An arginine sits on one helix of our target, a DinB family protein from Cyanophyceae, placing a positive charge beside a stretch of hydrophobic side chains. We follow a nanobody against this site, comparing each variant with the running best. Both the structures and the effects on binding are computed, and none has been tested experimentally.

Target sequence: MLVEHFQMLARYNSLANHKLYQVCSQLSDTERKQNRPAFFKSIHGTLNHILVGDRIWLTRFAGKQIPSTMLDAILYEDYEELWTARRVEDEQIETFVANLTAEFLHGTIEYVNNAGKTCADPVNLLVAHFFNHQTHHRGQIHDMVTQTTISPPSLDMHRLIRP

Starting nanobody: DVQLVESGGGLVQPGGSLRLSCAASGRTLSKYPTGWFRQAPGKAREFVVAITRKGLTEDAVSLEGRFTISRDNAKNTVYLQINSLRPEDTAVYYCASSLLPWTSELRDLDEFDYWGQGTLVTVSS

Modelled complex:
């Protein structure tokens, strides 16, 4: 039901990231880092932002506190290190949803947001936001790839889940 | 109670190799991320290498691939293979296990909740 839906979203997330990183690997390091009219400036910057967001939310879902984090942080300057970290994070996300319970999803978590404000929000909403945030930024990267010589990947959910 | 026990430390020559073991009781190590950390005299504890539940690994880039993690699920044991030992590898080596089956950041020592007592590796100069 809701648990199974999030498990499907985590599977899609892994497949989408693999395909997107594979396409982006065809770009030079200069092209990935090229400053563009984008919120996080570059393909490389946006890829790092997604990973920052994933780590922040997984920490909160574990019931742990986070320090302040710069949302435009570059965690990895090297693309192969970034890709290795992405693969590990996707496995951690799949393991997280494999261990979801209805009890956890129907609960509330308390956390301090990036502005320093204490928030209390429904877990199911935050898990939905978690996957929505990734899809949002993958869309931004997809658009930036269209500005290069490389064709962007197809990221249609039904195509990736049922190839 | 969860208990992690490291073994296999000792005195080695530069260029040598060593295999450390981490035996666990009170939990099945293969269900949780497990890592190796080290602490040199006068330094902070630092990440060496870790393995996820599904067997993906991540190592410290500064260690140039000289450190490899593996596990033997039948023995509930995780290993650290250290090759091409250098004097700067002298440290107490710690095994750690995560409370949850996942971590948000595999290299972060704060993601690990159960720790062994450590085993000393000394590389002579």
């Amino acid at each position: 039901m809701l648990v199974e839906h999030f498990q499907m979203l985590a599977r899609y997330n892994s497949l989408a990231n693999h395909k997107l990183y594979q396409v982006c690997s065809q770009l030079s390091d200069t092209e990935r880092k090229q400053n563009r009219p984008a919120f996080f400036k570059s393909i490389h910057g946006t890829l790092n932002h997604i990973l920052v967001g994933d780590r922040i939310w997984l920490t909160r879902f574990a019931g742990k506190q986070i320090p302040s984090t710069m949302l435009d942080a570059i965690l990895y300057e090297d693309y192969e290190e970034l890709w290795t970290a992405r693969r590990v994070e996707d496995e951690q996300i799949e393991t997280f949803v494999a261990n979801l319970t209805a009890e956890f999803l129907h609960g509330t978590i308390e956390y301090v947001n990036n502005a320093g404000k204490t928030c209390a929000d429904p877990v199911n909403l935050l898990v939905a936001h978690f996957f929505n945030h990734q899809t949002h930024h993958r869309g931004q990267i997809h658009d930036m790839v269209t500005q290069t010589t490389i064709s962007p990947p197809s990221l249609d959910m039904h195509r990736l889940i049922r190839p | 109670d969860v208990q992690l026990v490291e073994s296999g430390g000792g005195l080695v020559q530069p260029g040598g190799s060593l295999r450390l073991s981490c035996a666990a009781s009170g939990r099945t190590l293969s269900k949780y991320p497990t890592g190796w950390f080290r602490q040199a005299p006068g330094k902070a504890r630092e990440f060496v290498v870790a393995i996820t539940r599904k067997g993906l690994t991540e190592d410290a880039v500064s260690l140039e691939g000289r450190f490899t993690i593996s596990r033997d699920n039948a023995k509930n044991t995780v290993y650290l293979q250290i090759n091409s030992l250098r004097p700067e590898d002298t440290a107490v080596y710690y095994c750690a296990s995560s409370l949850l089956p996942w971590t948000s950041e595999l290299r972060d020592l704060d993601e690990f909740d159960y720790w062994g007592q450590g085993t000393l590796v000394t590389v002579s100069s």

Numbering runs sequentially along each chain, not by an antibody scheme. At the start, the binder's CDR3 loop sets Glu105 against that arginine, Arg55, and Trp102 against target Gln92, Thr95 and Phe96. CDR2 meets target Val88 and Glu91.

## Variant 1: E105D+L109P

Does E105D+L109P improve binding to the target?

Prediction: Yes, greatly. Binder Asp105 keeps glutamate's salt bridge to target Arg55 with a shorter side chain, and binder Ser104 gains a backbone hydrogen bond to the same arginine. Neither leucine nor proline at binder position 109 makes lasting contact, though proline may stiffen the loop. Either change could be responsible, and both carry forward.

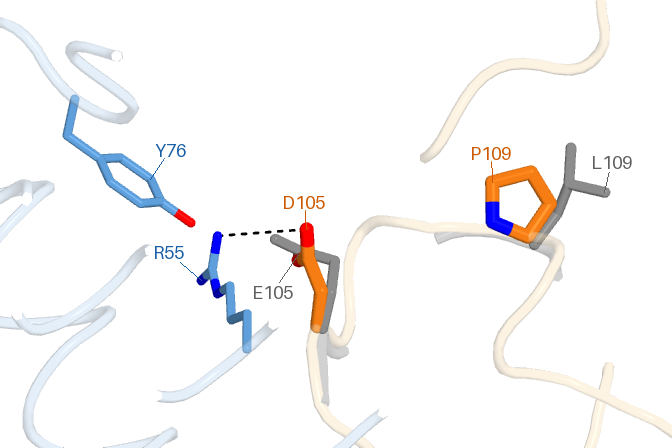
E105D+L109P near target Arg55 and Tyr76, with old side chains gray, new ones orange and target residues blue. Dashes in these pictures mark polar contacts in a single prediction; the text counts only contacts that most of the models share.

## Variant 2: R53N+T103Y

Does R53N+T103Y tighten or loosen the modelled complex?

Prediction: It loosens it sharply. Binder Arg53 only grazes target Glu91 and Thr95, while the backbone of binder Thr103 hydrogen-bonds to target Gln92. The variant cannot be placed reliably, so its contacts offer no explanation.

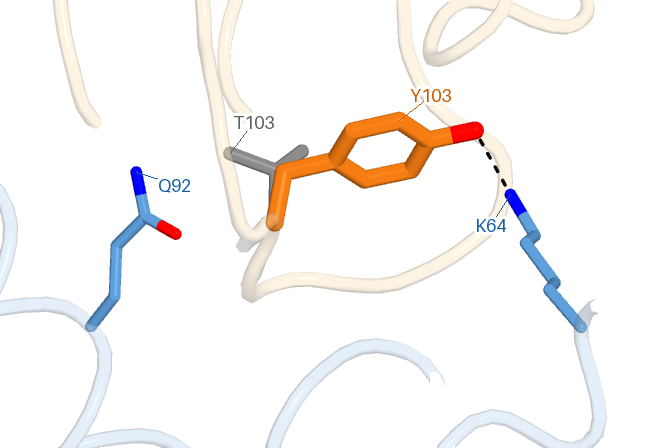
T103Y with target Lys64 and Gln92.

## Variant 3: T103H

Imagine the running best with only T103H added. How would its affinity compare?

Prediction: Much lower. Histidine keeps the backbone hydrogen bond to target Gln92, but binder Asp110 loses its own to target Lys64. The bulkier ring may disturb the loop's shape.

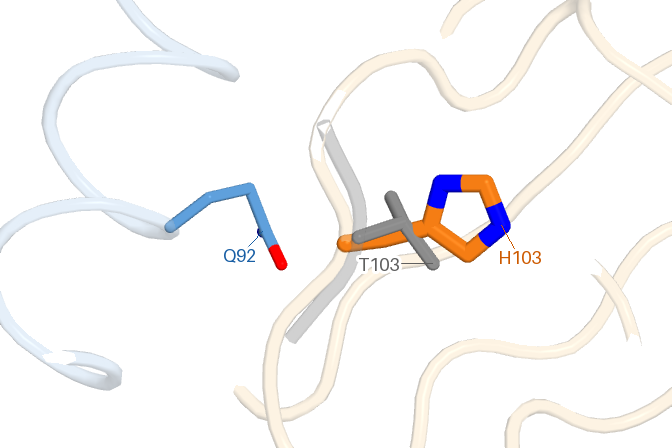
T103H beside target Gln92.

## Variant 4: D105Y

If D105Y were the only difference, would binding stay the same?

Prediction: No, it would fall steeply. Tyrosine still rests against target Arg55 but cannot form the salt bridge, and binder Ser104 loses its backbone bond there. This arginine appears to favor a compact, negatively charged partner.

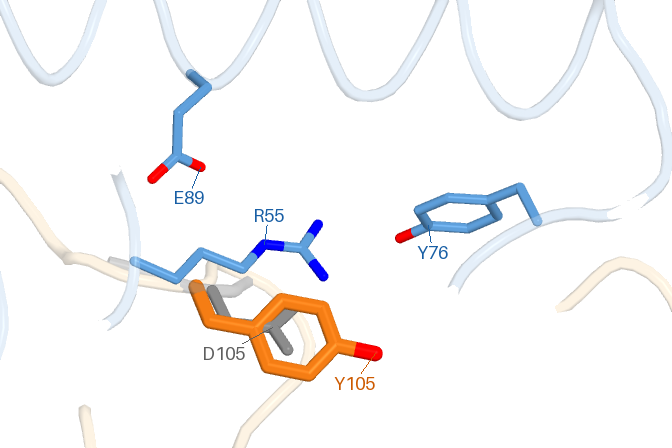
D105Y with target Arg55, Tyr76 and Glu89.

## Variant 5: L56V

If we swap in L56V, does the binder hold on any differently?

Prediction: Yes, it loses much of its hold. Binder Leu56 spans target Arg87, Val88 and Glu91, whereas valine reaches only Glu91. Binder Lys54 also loses its backbone hydrogen bond to that glutamate, suggesting that leucine's reach helps seat CDR2.

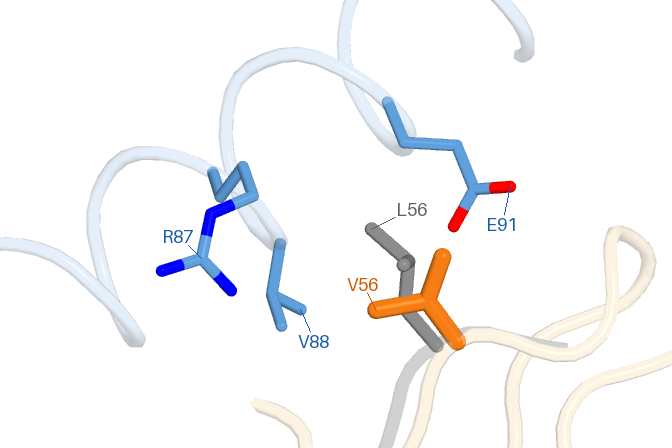
L56V with target Arg87, Val88 and Glu91.

## Variant 6: L56F+L106Q

Does L56F+L106Q improve binding?

Prediction: No, it makes binding far worse. Binder Phe56 gives up leucine's contact with target Val88, and binder Lys54 again loses its backbone bond. Binder Gln106 still touches Val88, but brings a polar amide to a hydrophobic contact. Either change could be costly.

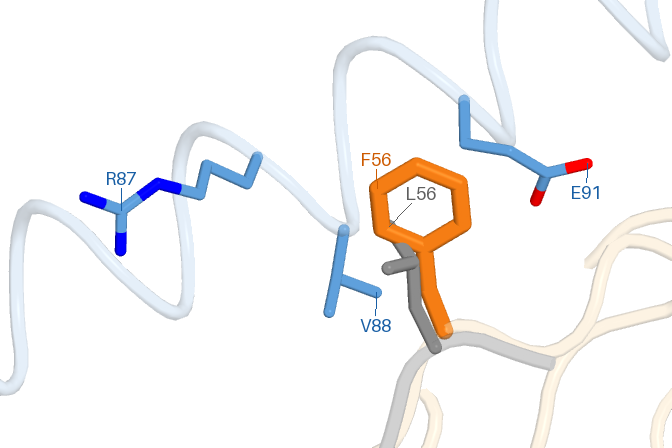
L56F with target Arg87, Val88 and Glu91.

## Variant 7: S104A

In the model, does S104A tighten or loosen the complex?

Prediction: It tightens it. Binder Ser104 hydrogen-bonds to target Thr59 and, through its backbone, Arg55. Alanine drops both bonds and nestles against target Arg55, Leu58 and Thr59. Perhaps the hydroxyl's bond does not repay the cost of shedding water in this snug spot. S104A joins the running best.

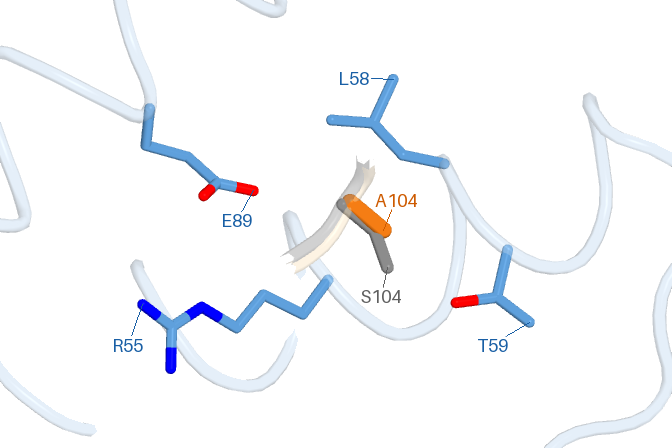
S104A among target Arg55, Leu58, Thr59 and Glu89.

## Variant 8: L100G+T103R

Picture the running best with L100G+T103R. How would its affinity compare?

Prediction: Far lower. Glycine removes the binder side chain that leans on target Ala62, and arginine adds length and charge near target Gln92. No dependable bound structure emerges, so the cause stays uncertain.

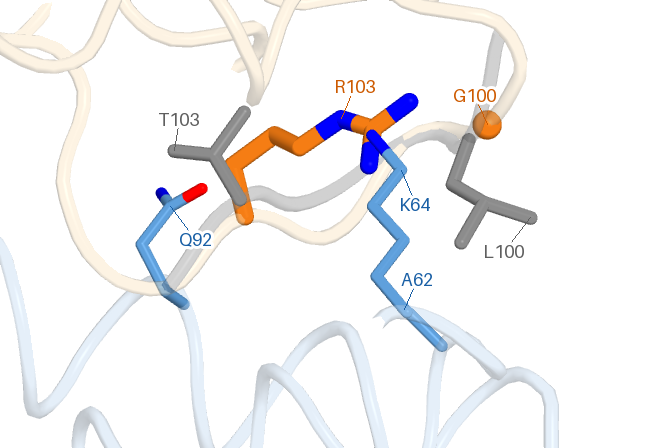
L100G+T103R laid onto the earlier design's pose, with target Ala62, Lys64 and Gln92.

## Variant 9: L56Y+W102F

With L56Y+W102F as the only difference, would binding remain the same?

Prediction: No, it would decrease. Binder Trp102 now covers target Leu58, Phe61 and Ala62 as well as Gln92, Thr95 and Phe96, while the smaller phenylalanine reaches only the latter group. Binder Tyr56 retains leucine's partners, but nearby Lys54 loses its backbone bond to target Glu91. Both losses may matter.

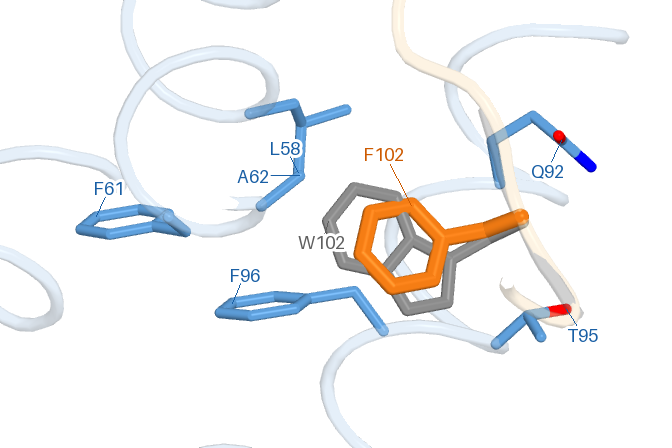
W102F with target Leu58, Phe61, Ala62, Gln92, Thr95 and Phe96.

## Variant 10: T103V+A104S

Does swapping in T103V+A104S alter the binder's hold?

Prediction: Not really. Binder Val103 keeps the backbone bond to target Gln92 but lacks the side-chain bond threonine makes in the running best. Binder Ser104 regains its earlier hydrogen bonds. Since alanine previously beat serine, valine may be offsetting a loss. The pair is not kept.

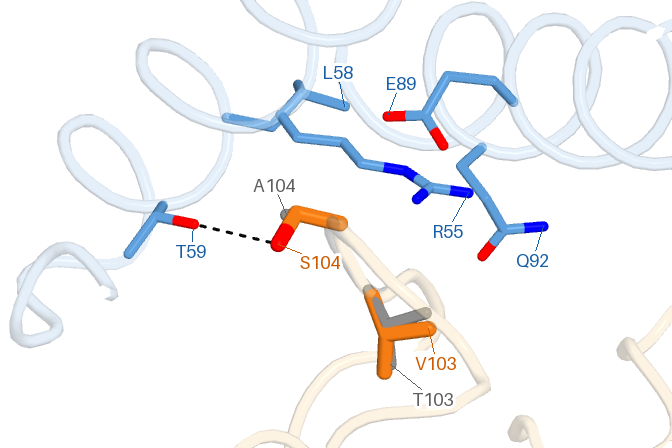
T103V+A104S with target Arg55, Leu58, Thr59 and Gln92.

## Variant 11: L99R+T103V

Does L99R+T103V improve binding?

Prediction: Yes. Binder Arg99 brushes target Ala62, where leucine has no stable contact, and binder Val103 retains the backbone bond to target Gln92. Binder Thr52 and Glu58 gain packing against target Val88 and Tyr76, respectively. Valine, branched like threonine, plausibly suits the loop, but its contribution is not isolated. Both changes carry forward.

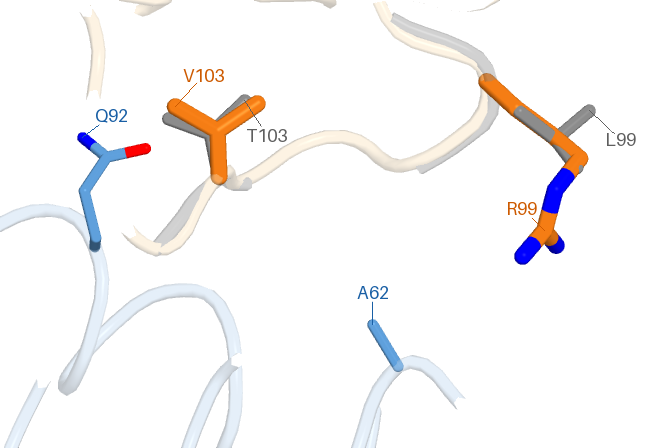
L99R+T103V with target Ala62 and Gln92.

## Variant 12: L106V

Does L106V tighten or loosen the modelled complex?

Prediction: Neither, it is about the same. Both side chains lie against target Val88, so a smaller hydrophobic residue seems sufficient. The running best keeps Leu106.

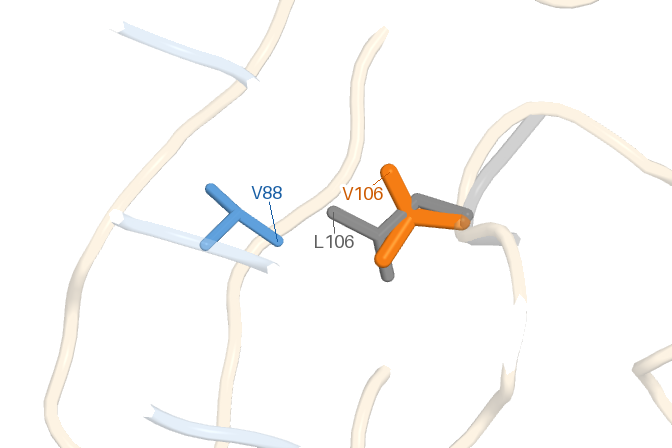
L106V beside target Val88.

## Variant 13: W102I

Suppose the binder differs only by W102I. How would its affinity compare?

Prediction: Much lower. Isoleucine loses tryptophan's contacts with target Phe61, Ala62 and Phe96, and binder Ala104 comes away from target Leu58 and Thr59. Bridging these helices seems to take tryptophan's broad, flat ring system.

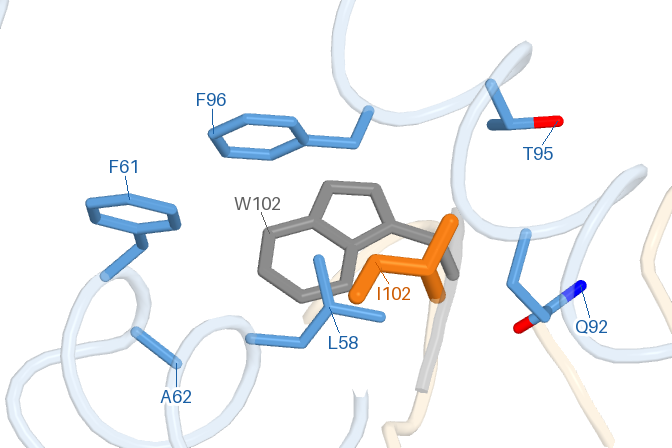
W102I with target Leu58, Phe61, Ala62, Gln92, Thr95 and Phe96.

## Variant 14: A104N+R107V

Would binding stay the same with A104N+R107V?

Prediction: No, it would drop sharply. Asparagine may crowd the space binder Ala104 fills, and valine cannot reproduce binder Arg107's hydrogen bond to target Tyr76. These remain guesses, because the variant settles into no convincing position.

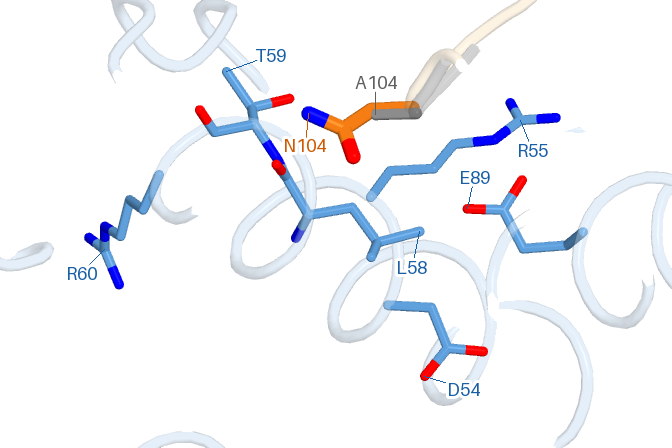
A104N laid onto the earlier design's pose, near target Arg55, Leu58, Thr59 and Glu89.

## Variant 15: L56V+A104G

If we swap in L56V+A104G, does the binder grip differently?

Prediction: Yes, far more weakly. Of leucine's partners, binder Val56 keeps only target Val88. Binder Gly104, lacking alanine's methyl group, merely skims target Arg55, Leu58 and Thr59. Both spots look underfilled.

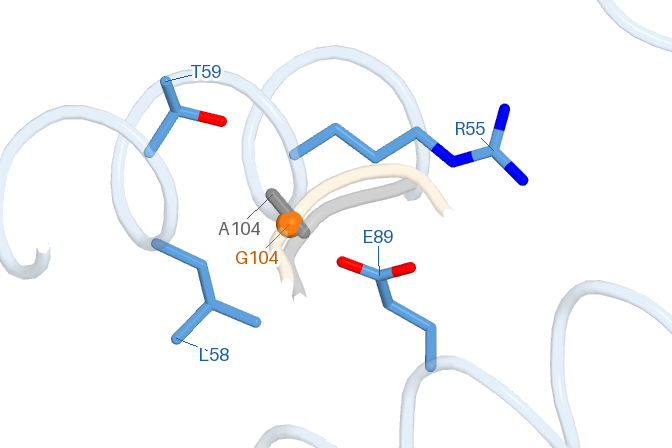
A104G among target Arg55, Leu58, Thr59 and Glu89.

## Variant 16: R53H+R107G

Does R53H+R107G improve binding?

Prediction: No, it makes binding worse. Binder position 53 stays peripheral. Removing binder Arg107 takes a positive charge away from target Arg55, but sacrifices packing and a hydrogen bond with target Tyr76. Those contacts may outweigh the repulsion, although R53H could also contribute.

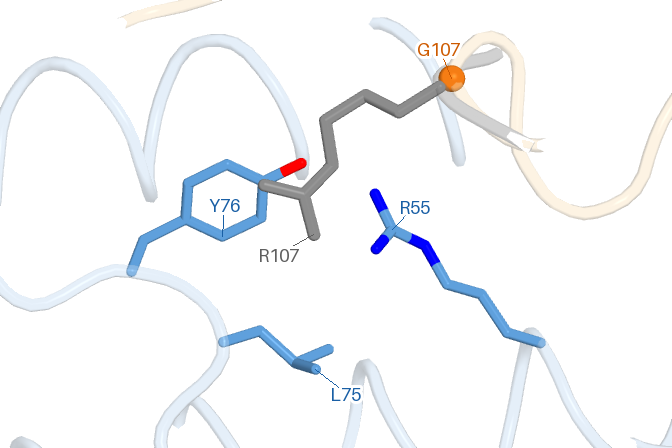
R107G with target Arg55, Leu75 and Tyr76.

## Variant 17: E111Q

Does E111Q tighten or loosen the computed complex?

Prediction: It tightens it. Binder Glu111's backbone hydrogen bond to target Lys64 gives way to a bond from glutamine to target Thr59, while binder Ala104 loses a backbone bond to target Arg55. A neutral amide can both donate and accept hydrogen bonds, and may be easier to bury than a carboxylate. E111Q is kept.

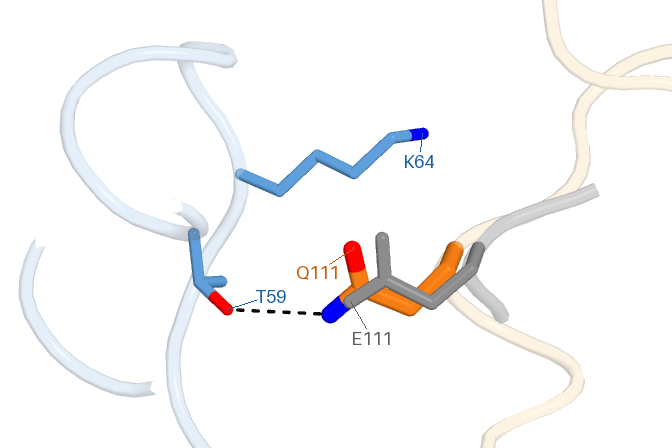
E111Q with target Thr59 and Lys64.

## What this target wants

The overall best design carries L99R+T103V+S104A+E105D+L109P+E111Q and is predicted to bind far better than the start.

Final nanobody: DVQLVESGGGLVQPGGSLRLSCAASGRTLSKYPTGWFRQAPGKAREFVVAITRKGLTEDAVSLEGRFTISRDNAKNTVYLQINSLRPEDTAVYYCASSRLPWVADLRDPDQFDYWGQGTLVTVSS

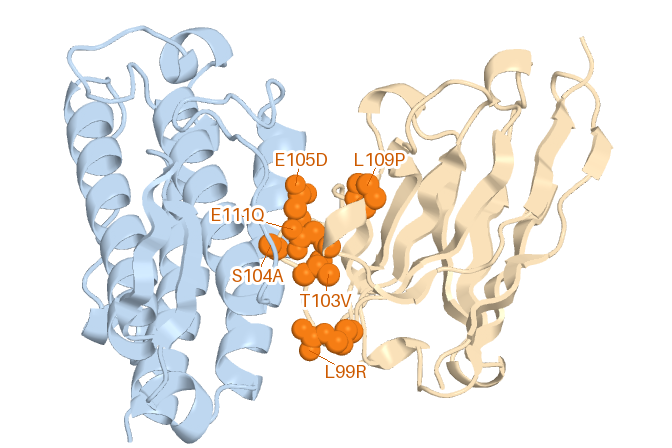
The final complex, with the target pale blue, the binder pale orange and side chains that differ from the start as orange spheres.

The predictions favor a binder with Trp102 spanning the target's hydrophobic patch, Asp105 pairing with target Arg55, and a small Ala104 tucked against target Leu58 and Thr59. They also favor binder Leu56 along target Arg87 and Val88, Gln111 bonding to target Thr59, and probably Arg107 against target Tyr76. Binder position 103 does best with compact, branched valine or threonine, while 106 accepts leucine or valine. Binder Arg99 and Pro109 belong to improved pairs, so their individual worth is unknown.

The same predictions argue against shrinking binder Trp102 or Leu56, replacing the acid at 105 with tyrosine, or adding bulk at 103. Aromatic rings at binder position 56 and glycine or asparagine at 104 also look unfavorable, though each appears only alongside another change.